Interviewer: What is the target?

Designer: A glutamate synthase domain-containing protein from Candidatus Roizmanbacteria, or possibly one domain of it.

Interviewer: The target sequence is: MAPQYNPYKAKNSEEKALAEAFAKVQTTQESLNLLRDLLTPKELEEFGRRFEIAKLLETTDMSYEAIAKKMKTSTTTVTRVALWLNNGSGGYKKVLDRLEKV

The starting design, a 68-residue minibinder, is: GIRELMKIVRKLIKELGDEERRETLMRILEHLERIAEEEEDDEEVQEEIEEILEEMLEMVKEFIEQQQ

Here is the predicted structure of the unmutated complex.
């Protein structure tokens, strides 16, 4: 049993350059500023919600229904995050692993 | 539509060799089937489920390719 992720390959140089820019961010404030410049307020709110859902899925035994209620969203959204957390590119898991390393 | 896409995804999940991945993906598919039935008249939910199914389809195809 050796589950693999499907690493995402940038489709073009713009996606690659954006990823490289995020790799250069050094502080929480710098990351927040870049996200705010790139995203609308609604996008930033939704992406923050998805990340918290991924965190809850990884670190608790909460049901999808309980998470959806807590995060004021649908079980469909929680299911989508669960799909990507466990079967996506490994992006959520890698970052969440780093955050738990205190 | 959604029903045909669900059938295709289910068939491909069964071709995965990893038992844990098959079980996990099948549980997700079953959740989506239940939501689609319960929210049959909600076009926004139906569209969201279709998007998720398309994402699952691509994921499973990649996993199958990696088994070769």
């Amino acid at each position: 049993m050796a589950p693999q992720y499907n690493p995402y390959k940038a489709k073009n140089s713009e996606e690659k350059a954006l990823a490289e820019a995020f790799a250069k961010v050094q502080t929480t404030q710098e990351s927040l500023n870049l996200l705010r410049d790139l995203l609308t307020p609604k996008e930033l709110e939704e992406f923050g919600r998805r990340f918290e859902i991924a965190k809850l899925l990884e670190t608790t035994d909460m049901s999808y229904e309980a998470i959806a209620k807590k995060m004021k969203t649908s079980t469909t959204t929680v299911t989508r995050v669960a799909l990507w957390l466990n079967n996506g590119s490994g992006g959520y898991k890698k970052v969440l692993d780093r955050l738990e390393k205190v | 539509g959604i029903r045909e896409l669900m059938k295709i995804v289910r068939k491909l999940i069964k071709e995965l060799g990893d038992e844990e991945r098959r079980e996990t993906l099948m549980r997700i598919l079953e959740h989506l089937e239940r939501i689609a039935e319960e929210e049959e008249d909600d076009e926004e939910v139906q569209e969201e489920i279709e998007e998720i199914l398309e994402e699952m389809l691509e994921m499973v195809k990649e996993f199958i390719e990696q088994q070769q």

Where is the site?

Designer: The binder's second and third helices lie against a mostly helical surface that includes target Tyr64 and the stretch from Thr75 to Asn87, plus a loop near the target's N-terminus. Every structure and every gain, loss or tie here is computed, not measured.

Interviewer: The first trial changes the binder with Ile28Leu. Is predicted binding preserved, improved or reduced?

Designer: Preserved. In helix 2, leucine keeps isoleucine's contact with target Leu83 and also reaches Tyr64, while binder Phe63 picks up target Tyr5. Either hydrophobic shape seems to fit, and the starting design remains the current lead.

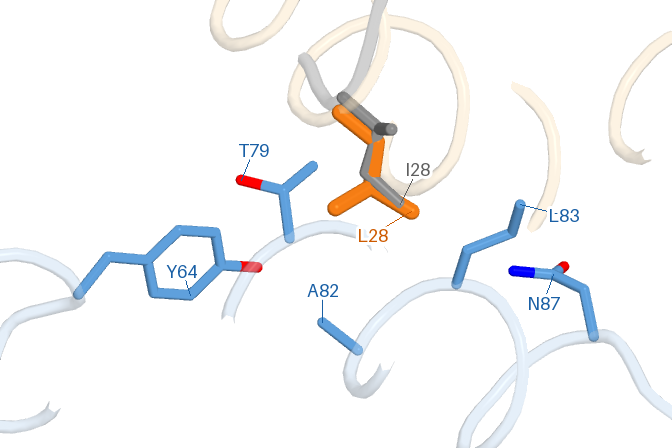
Ile28Leu near target Tyr64 and Leu83, with the old side chain gray, the new one orange and target residues blue. Throughout, dashed lines are the polar contacts of just the one model drawn; the description keeps to bonds found in a majority of the models.

Interviewer: Is Glu20Ile likely to hurt the interaction?

Designer: No, it probably stays the same. Neither side chain at this helix 2 position holds a steady target contact. Binder Phe63 loses contact with target Asn6, at no apparent cost.

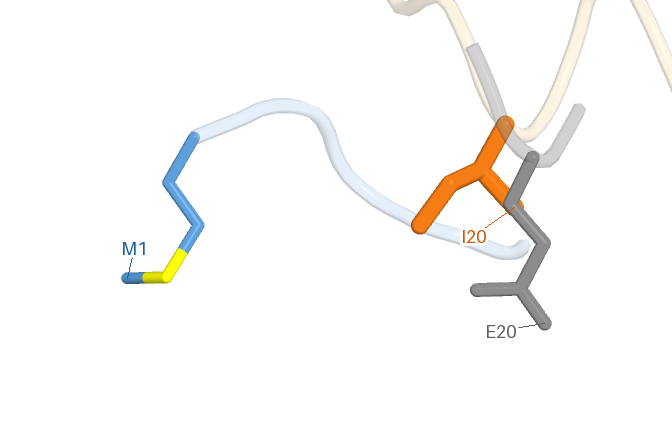
Glu20Ile, shown with target Met1.

Interviewer: Verdict on Glu20Leu?

Designer: Predicted neutral. Leucine finds no lasting partner either, so a hydrophobic group here seems to have nothing to bury against.

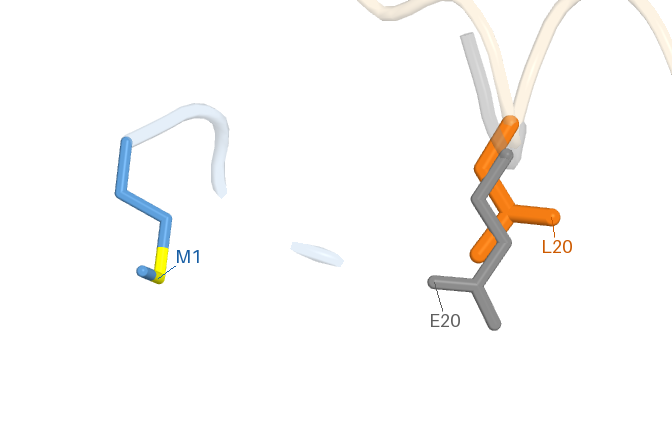
Glu20Leu, shown with target Met1.

Interviewer: Is Asp18Ala expected to enhance or reduce affinity?

Designer: Expected to do neither. This binder loop residue has no stable contact with the target, with or without its charge.

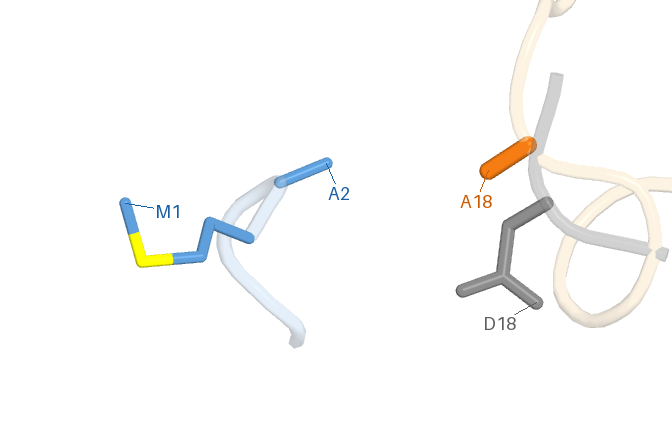
Asp18Ala, shown with target Met1 and Ala2.

Interviewer: What happens to modelled binding with Leu32Met and Glu48Arg together?

Designer: It is preserved. Methionine rests on target Thr79 as leucine does. In helix 3, Glu48 lies against target Thr76, whereas arginine only grazes Thr76 and Thr77. Binder Glu51 also loses its salt bridge to target Arg80, so that bridge may be dispensable, though the two changes could mask each other.

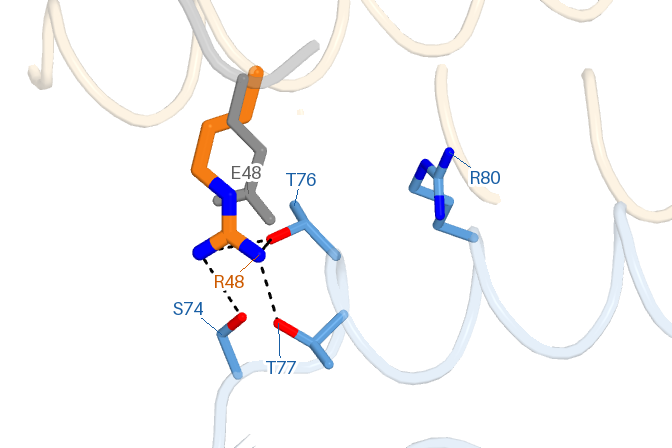
Glu48Arg, shown with target Thr76, Thr77 and Arg80.

Interviewer: Would Met59Phe be likely to do harm?

Designer: No, the predicted interaction is about the same. From helix 3, methionine covers target Leu83, Trp84 and Asn87. The ring keeps these and adds Gly88, without evident benefit.

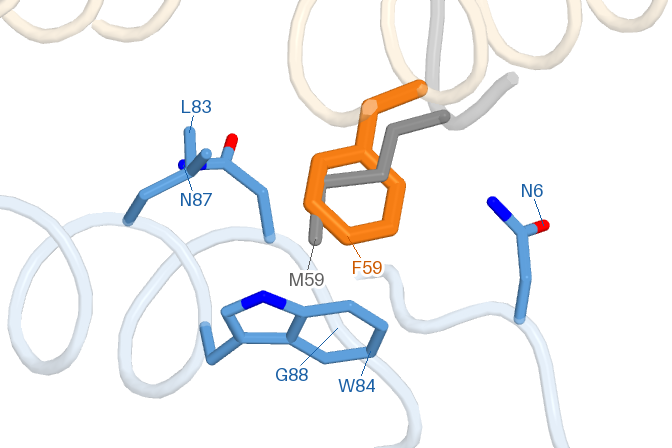
Met59Phe beside target Leu83, Trp84, Asn87 and Gly88.

Interviewer: And the verdict on Asp18Asn?

Designer: Neutral in the predictions. Aspartate has no steady partner, and asparagine merely brushes target Gln4. The starting design is still the current lead.

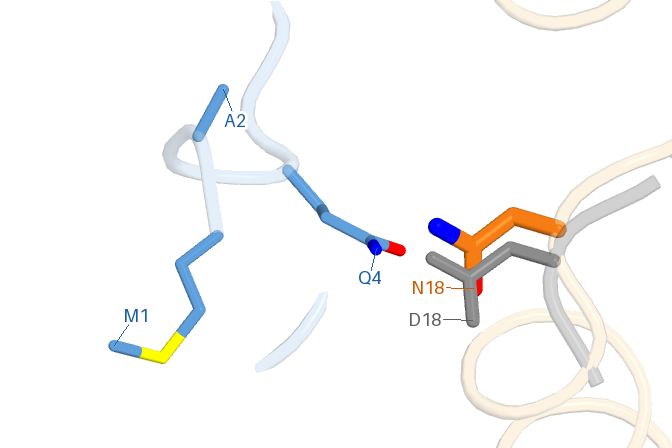
Asp18Asn, shown with target Met1, Ala2 and Gln4.

Interviewer: Should we expect His31Glu to raise or lower affinity?

Designer: It is expected to raise it. Histidine in helix 2 leans on target Tyr64, while glutamate touches both Tyr64 and Thr79, and binder Ile28 gains target Thr79 and Ala82. Closer seating of the helix may outweigh the drawback of putting a negative charge near target Glu65. This becomes the current lead.

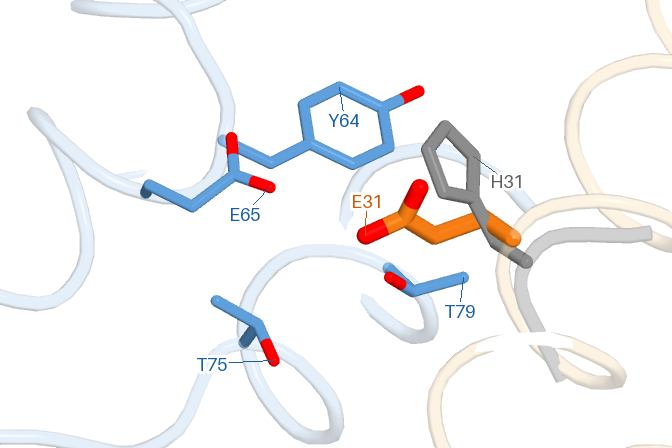
His31Glu among target Tyr64, Glu65 and Thr79.

Interviewer: Does Thr24Ser preserve, improve or reduce predicted binding?

Designer: It improves it. Threonine, in helix 2, only skims target Asn86 and Asn87, but serine hydrogen-bonds to Asn87. Losing the methyl group plausibly lets the hydroxyl turn toward that amide. Ser24 joins Glu31 in the current lead.

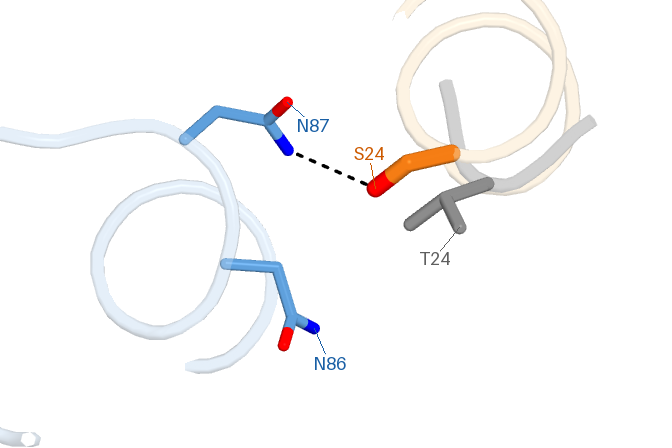
Thr24Ser beside target Asn86 and Asn87.

Interviewer: Are Met59Ile and Glu65Ile together likely to hurt?

Designer: No, they should help. Ile59 covers target Leu83, Trp84 and Asn87, as methionine does, and binder position 65 has no steady contact either way. Elsewhere, binder Arg21 gives up packing against target Gln4, gains hydrogen bonds to the Asn86 backbone and to Asn87, and settles against Asn87. Binder Glu62 loses a hydrogen bond to target Asn6. Arg21's new contacts may explain the gain, but neither change can be credited alone. Both enter the current lead.

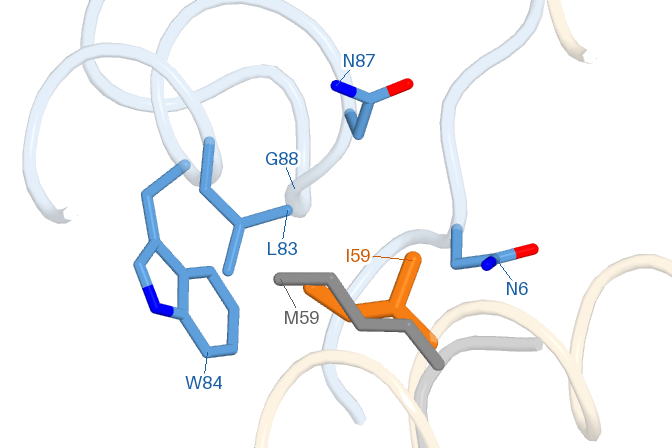
Met59Ile beside target Leu83, Trp84 and Asn87.

Interviewer: What is the verdict on Glu62Asn?

Designer: Computed as neutral. In helix 3, glutamate lies against target Asn6, whereas asparagine hydrogen-bonds to Tyr5 and touches Pro7. Binder Glu48 gains a salt bridge to target Arg80, and binder Ile65 and Gln66 reach Tyr5. However, binder Phe63 loses Tyr5, and Arg21 loses its bond to the Gln4 backbone and its packing against Asn87. The trades appear to cancel, and Glu62 stays.

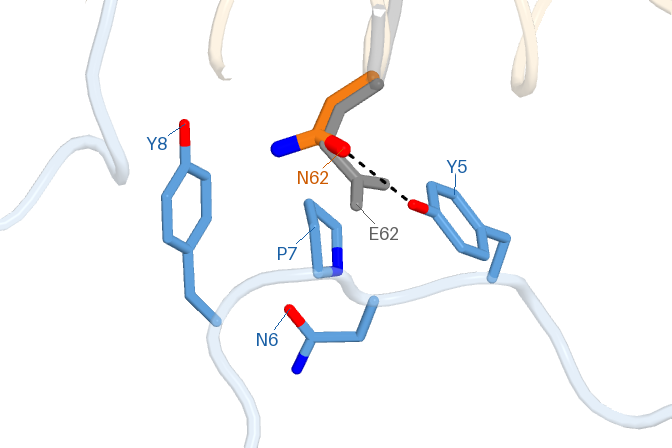
Glu62Asn beside target Tyr5, Asn6 and Pro7.

Interviewer: Is Gln66Ala expected to be affinity-enhancing or affinity-reducing?

Designer: Neither, by prediction. Near the end of helix 3, glutamine's hydrogen bond to target Asn6 gives way to alanine's contact with Pro3. That bond seems replaceable, but the current lead keeps glutamine.

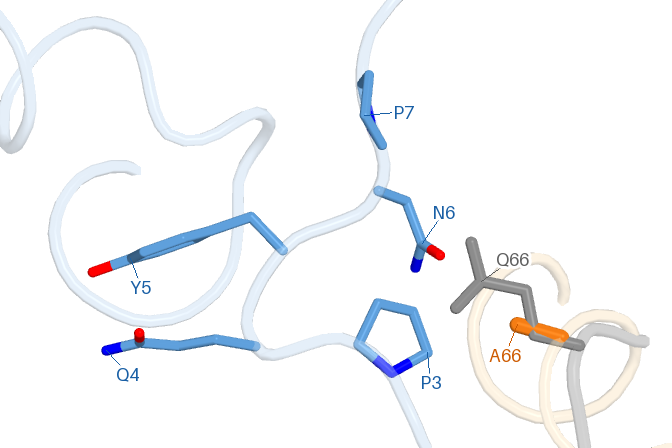
Gln66Ala near target Pro3 and Asn6.

Interviewer: With Arg21Lys and Glu55Tyr, is binding predicted to hold, improve or fall?

Designer: To fall sharply. Lysine in helix 2 keeps the bond to the target's Gln4 backbone and rests on that residue, but loses arginine's links to Asn86 and Asn87. Tyrosine in helix 3 still lies against target Trp84, but lacks glutamate's hydrogen bond to it and salt bridge to Arg80. Lysine cannot spread hydrogen bonds as widely as arginine, and tyrosine has no charge to offer Arg80. Either loss could be responsible, and neither change is kept.

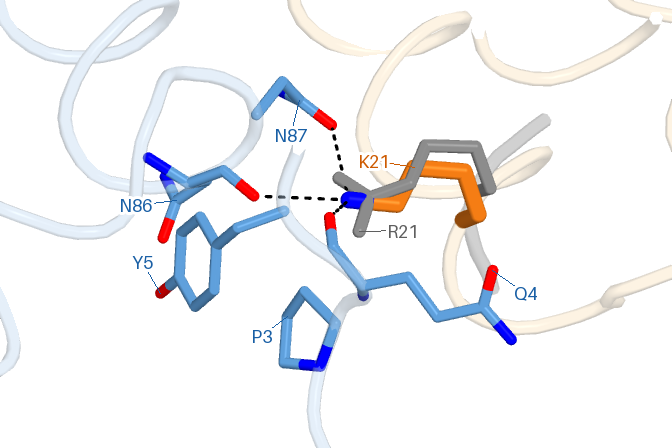
Arg21Lys, shown with target Gln4, Asn86 and Asn87.

Interviewer: Is Ile49Val likely to weaken the interaction?

Designer: No, it probably changes little. Isoleucine in helix 3 has only glancing contact with target Thr76, so the shorter valine gives up little by losing it.

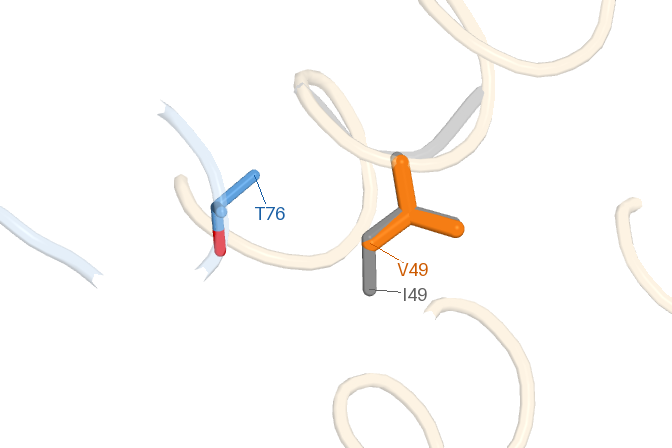
Ile49Val, shown with target Thr76.

Interviewer: Verdict on Ile52Val?

Designer: Predicted neutral. Both side chains sit against target Arg80 from helix 3, suggesting the extra carbon is unnecessary. Binder Glu48 gains a hydrogen bond to target Ser74, but the current lead stands.

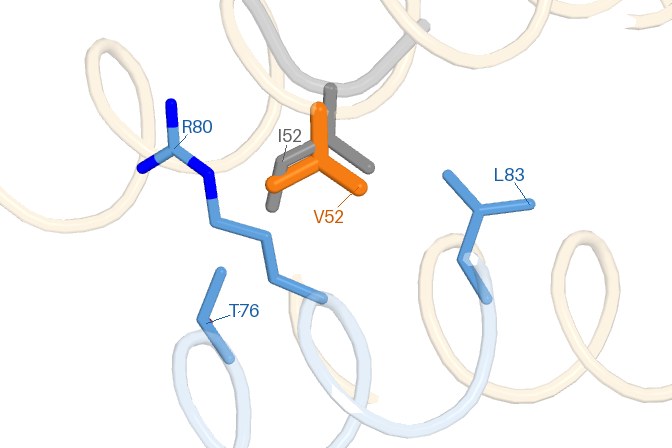
Ile52Val, shown with target Thr76, Arg80 and Leu83.

Interviewer: Which way is Glu62Leu expected to move affinity?

Designer: It is expected to reduce it. Leucine keeps glutamate's contact with target Asn6 and adds Pro7 and Tyr8, so lost contacts don't explain this. Since asparagine is tolerated, this spot beside the target's loop may prefer a polar side chain. Glu62 stays.

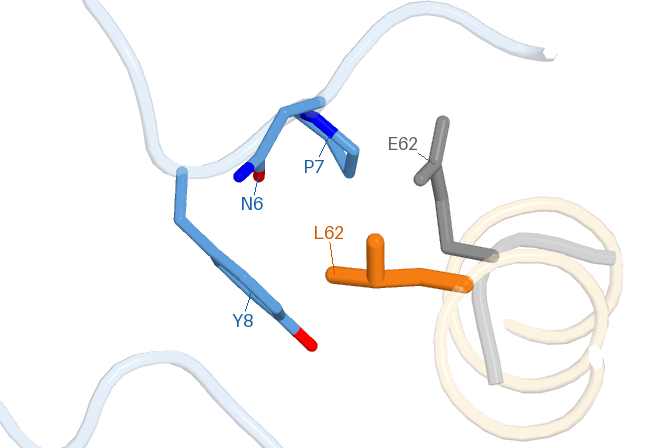
Glu62Leu beside target Asn6, Pro7 and Tyr8.

Interviewer: Is modelled binding preserved, improved or reduced after Phe63Ile?

Designer: Reduced. The ring in helix 3 lies against target Tyr5 and Asn6, while isoleucine scarcely reaches Asn6. Binder Arg21 also loses its contacts with target Asn86 and Asn87, so the ring may help hold this end of the interface together. Phe63 stays.

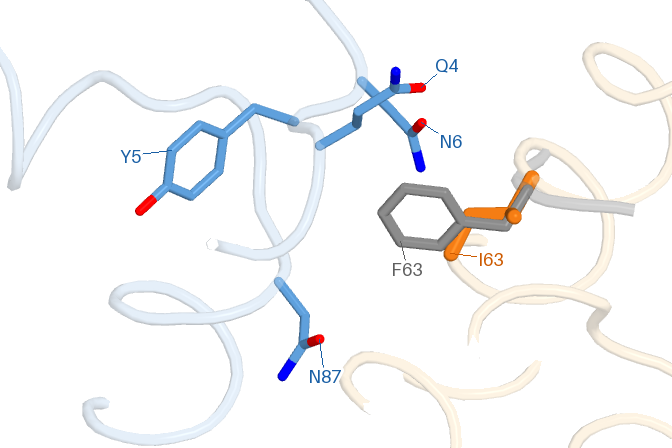
Phe63Ile, shown with target Tyr5, Asn6 and Asn87.

Interviewer: Are Val45Asn and Ile59Trp likely to hurt the interaction?

Designer: Yes, probably by a lot. In helix 3, asparagine turns valine's faint contact with target Thr76 into a hydrogen bond. Tryptophan keeps Trp84, reaches Asn6, Gly88 and Ser89, and bonds to the Asn87 backbone, but leaves Leu83. Binder Arg21 again loses target Asn86 and Asn87. Phenylalanine is tolerated at position 59 in the starting design, so the larger tryptophan may exceed the available room, though Val45Asn could share the blame. Neither is kept.

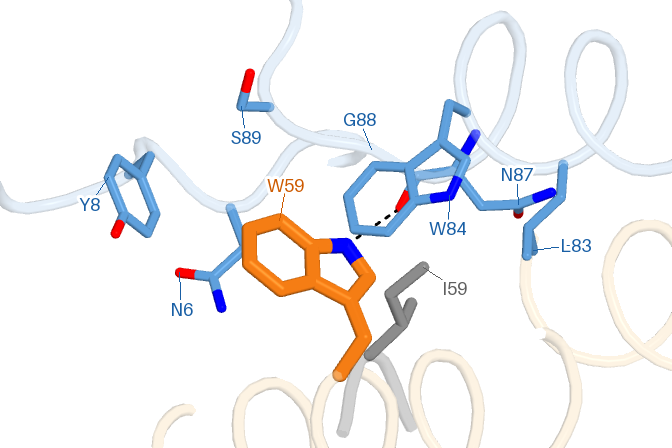
Ile59Trp among target Asn6, Leu83, Trp84, Asn87 and Gly88.

Interviewer: Which design is best overall?

Designer: The one carrying Thr24Ser, His31Glu, Met59Ile and Glu65Ile. It is predicted to be far better than the start, with a confidently modelled interface.

Its sequence is: GIRELMKIVRKLIKELGDEERRESLMRILEELERIAEEEEDDEEVQEEIEEILEEMLEIVKEFIIQQQ

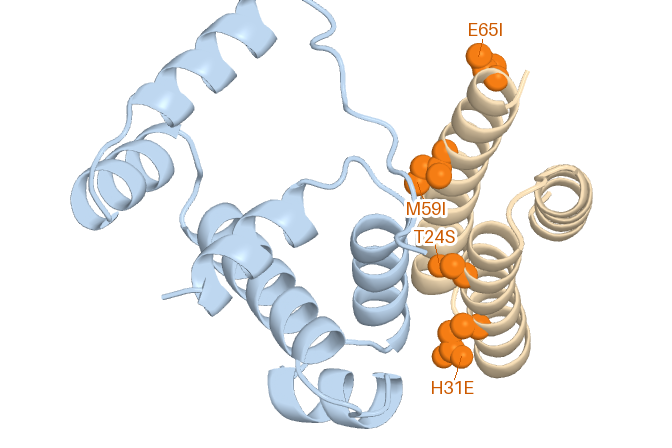
The final complex, with the target pale blue, the binder pale orange and side chains that differ from the start as orange spheres.

Interviewer: What does this target want from a binder?

Designer: The predictions favor a hydrophobic center bordered by well-placed polar groups. Binder positions 28, 32, 56 and 59 cover target Thr79, Ala82, Leu83 and Trp84 with medium-sized nonpolar side chains, and modest swaps at 28, 32 and 59 are tolerated. Around them, the favored design has Arg21 and Ser24 hydrogen-bonding to target Asn87, Glu31 against Tyr64 and Thr79, and Glu55 engaging Arg80 and Trp84. Facing the target's N-terminal loop, the predictions prefer a polar residue at binder position 62 and an aromatic ring at 63.

They argue against leucine at 62, isoleucine at 63, and the pairs Arg21Lys with Glu55Tyr and Val45Asn with Ile59Trp. Three of those four setbacks break the link from binder position 21 to target Asn86 and Asn87, so it looks worth protecting. The changes tried at binder positions 18, 20 and 49 offer little, and touching more of the target does not by itself improve predicted binding.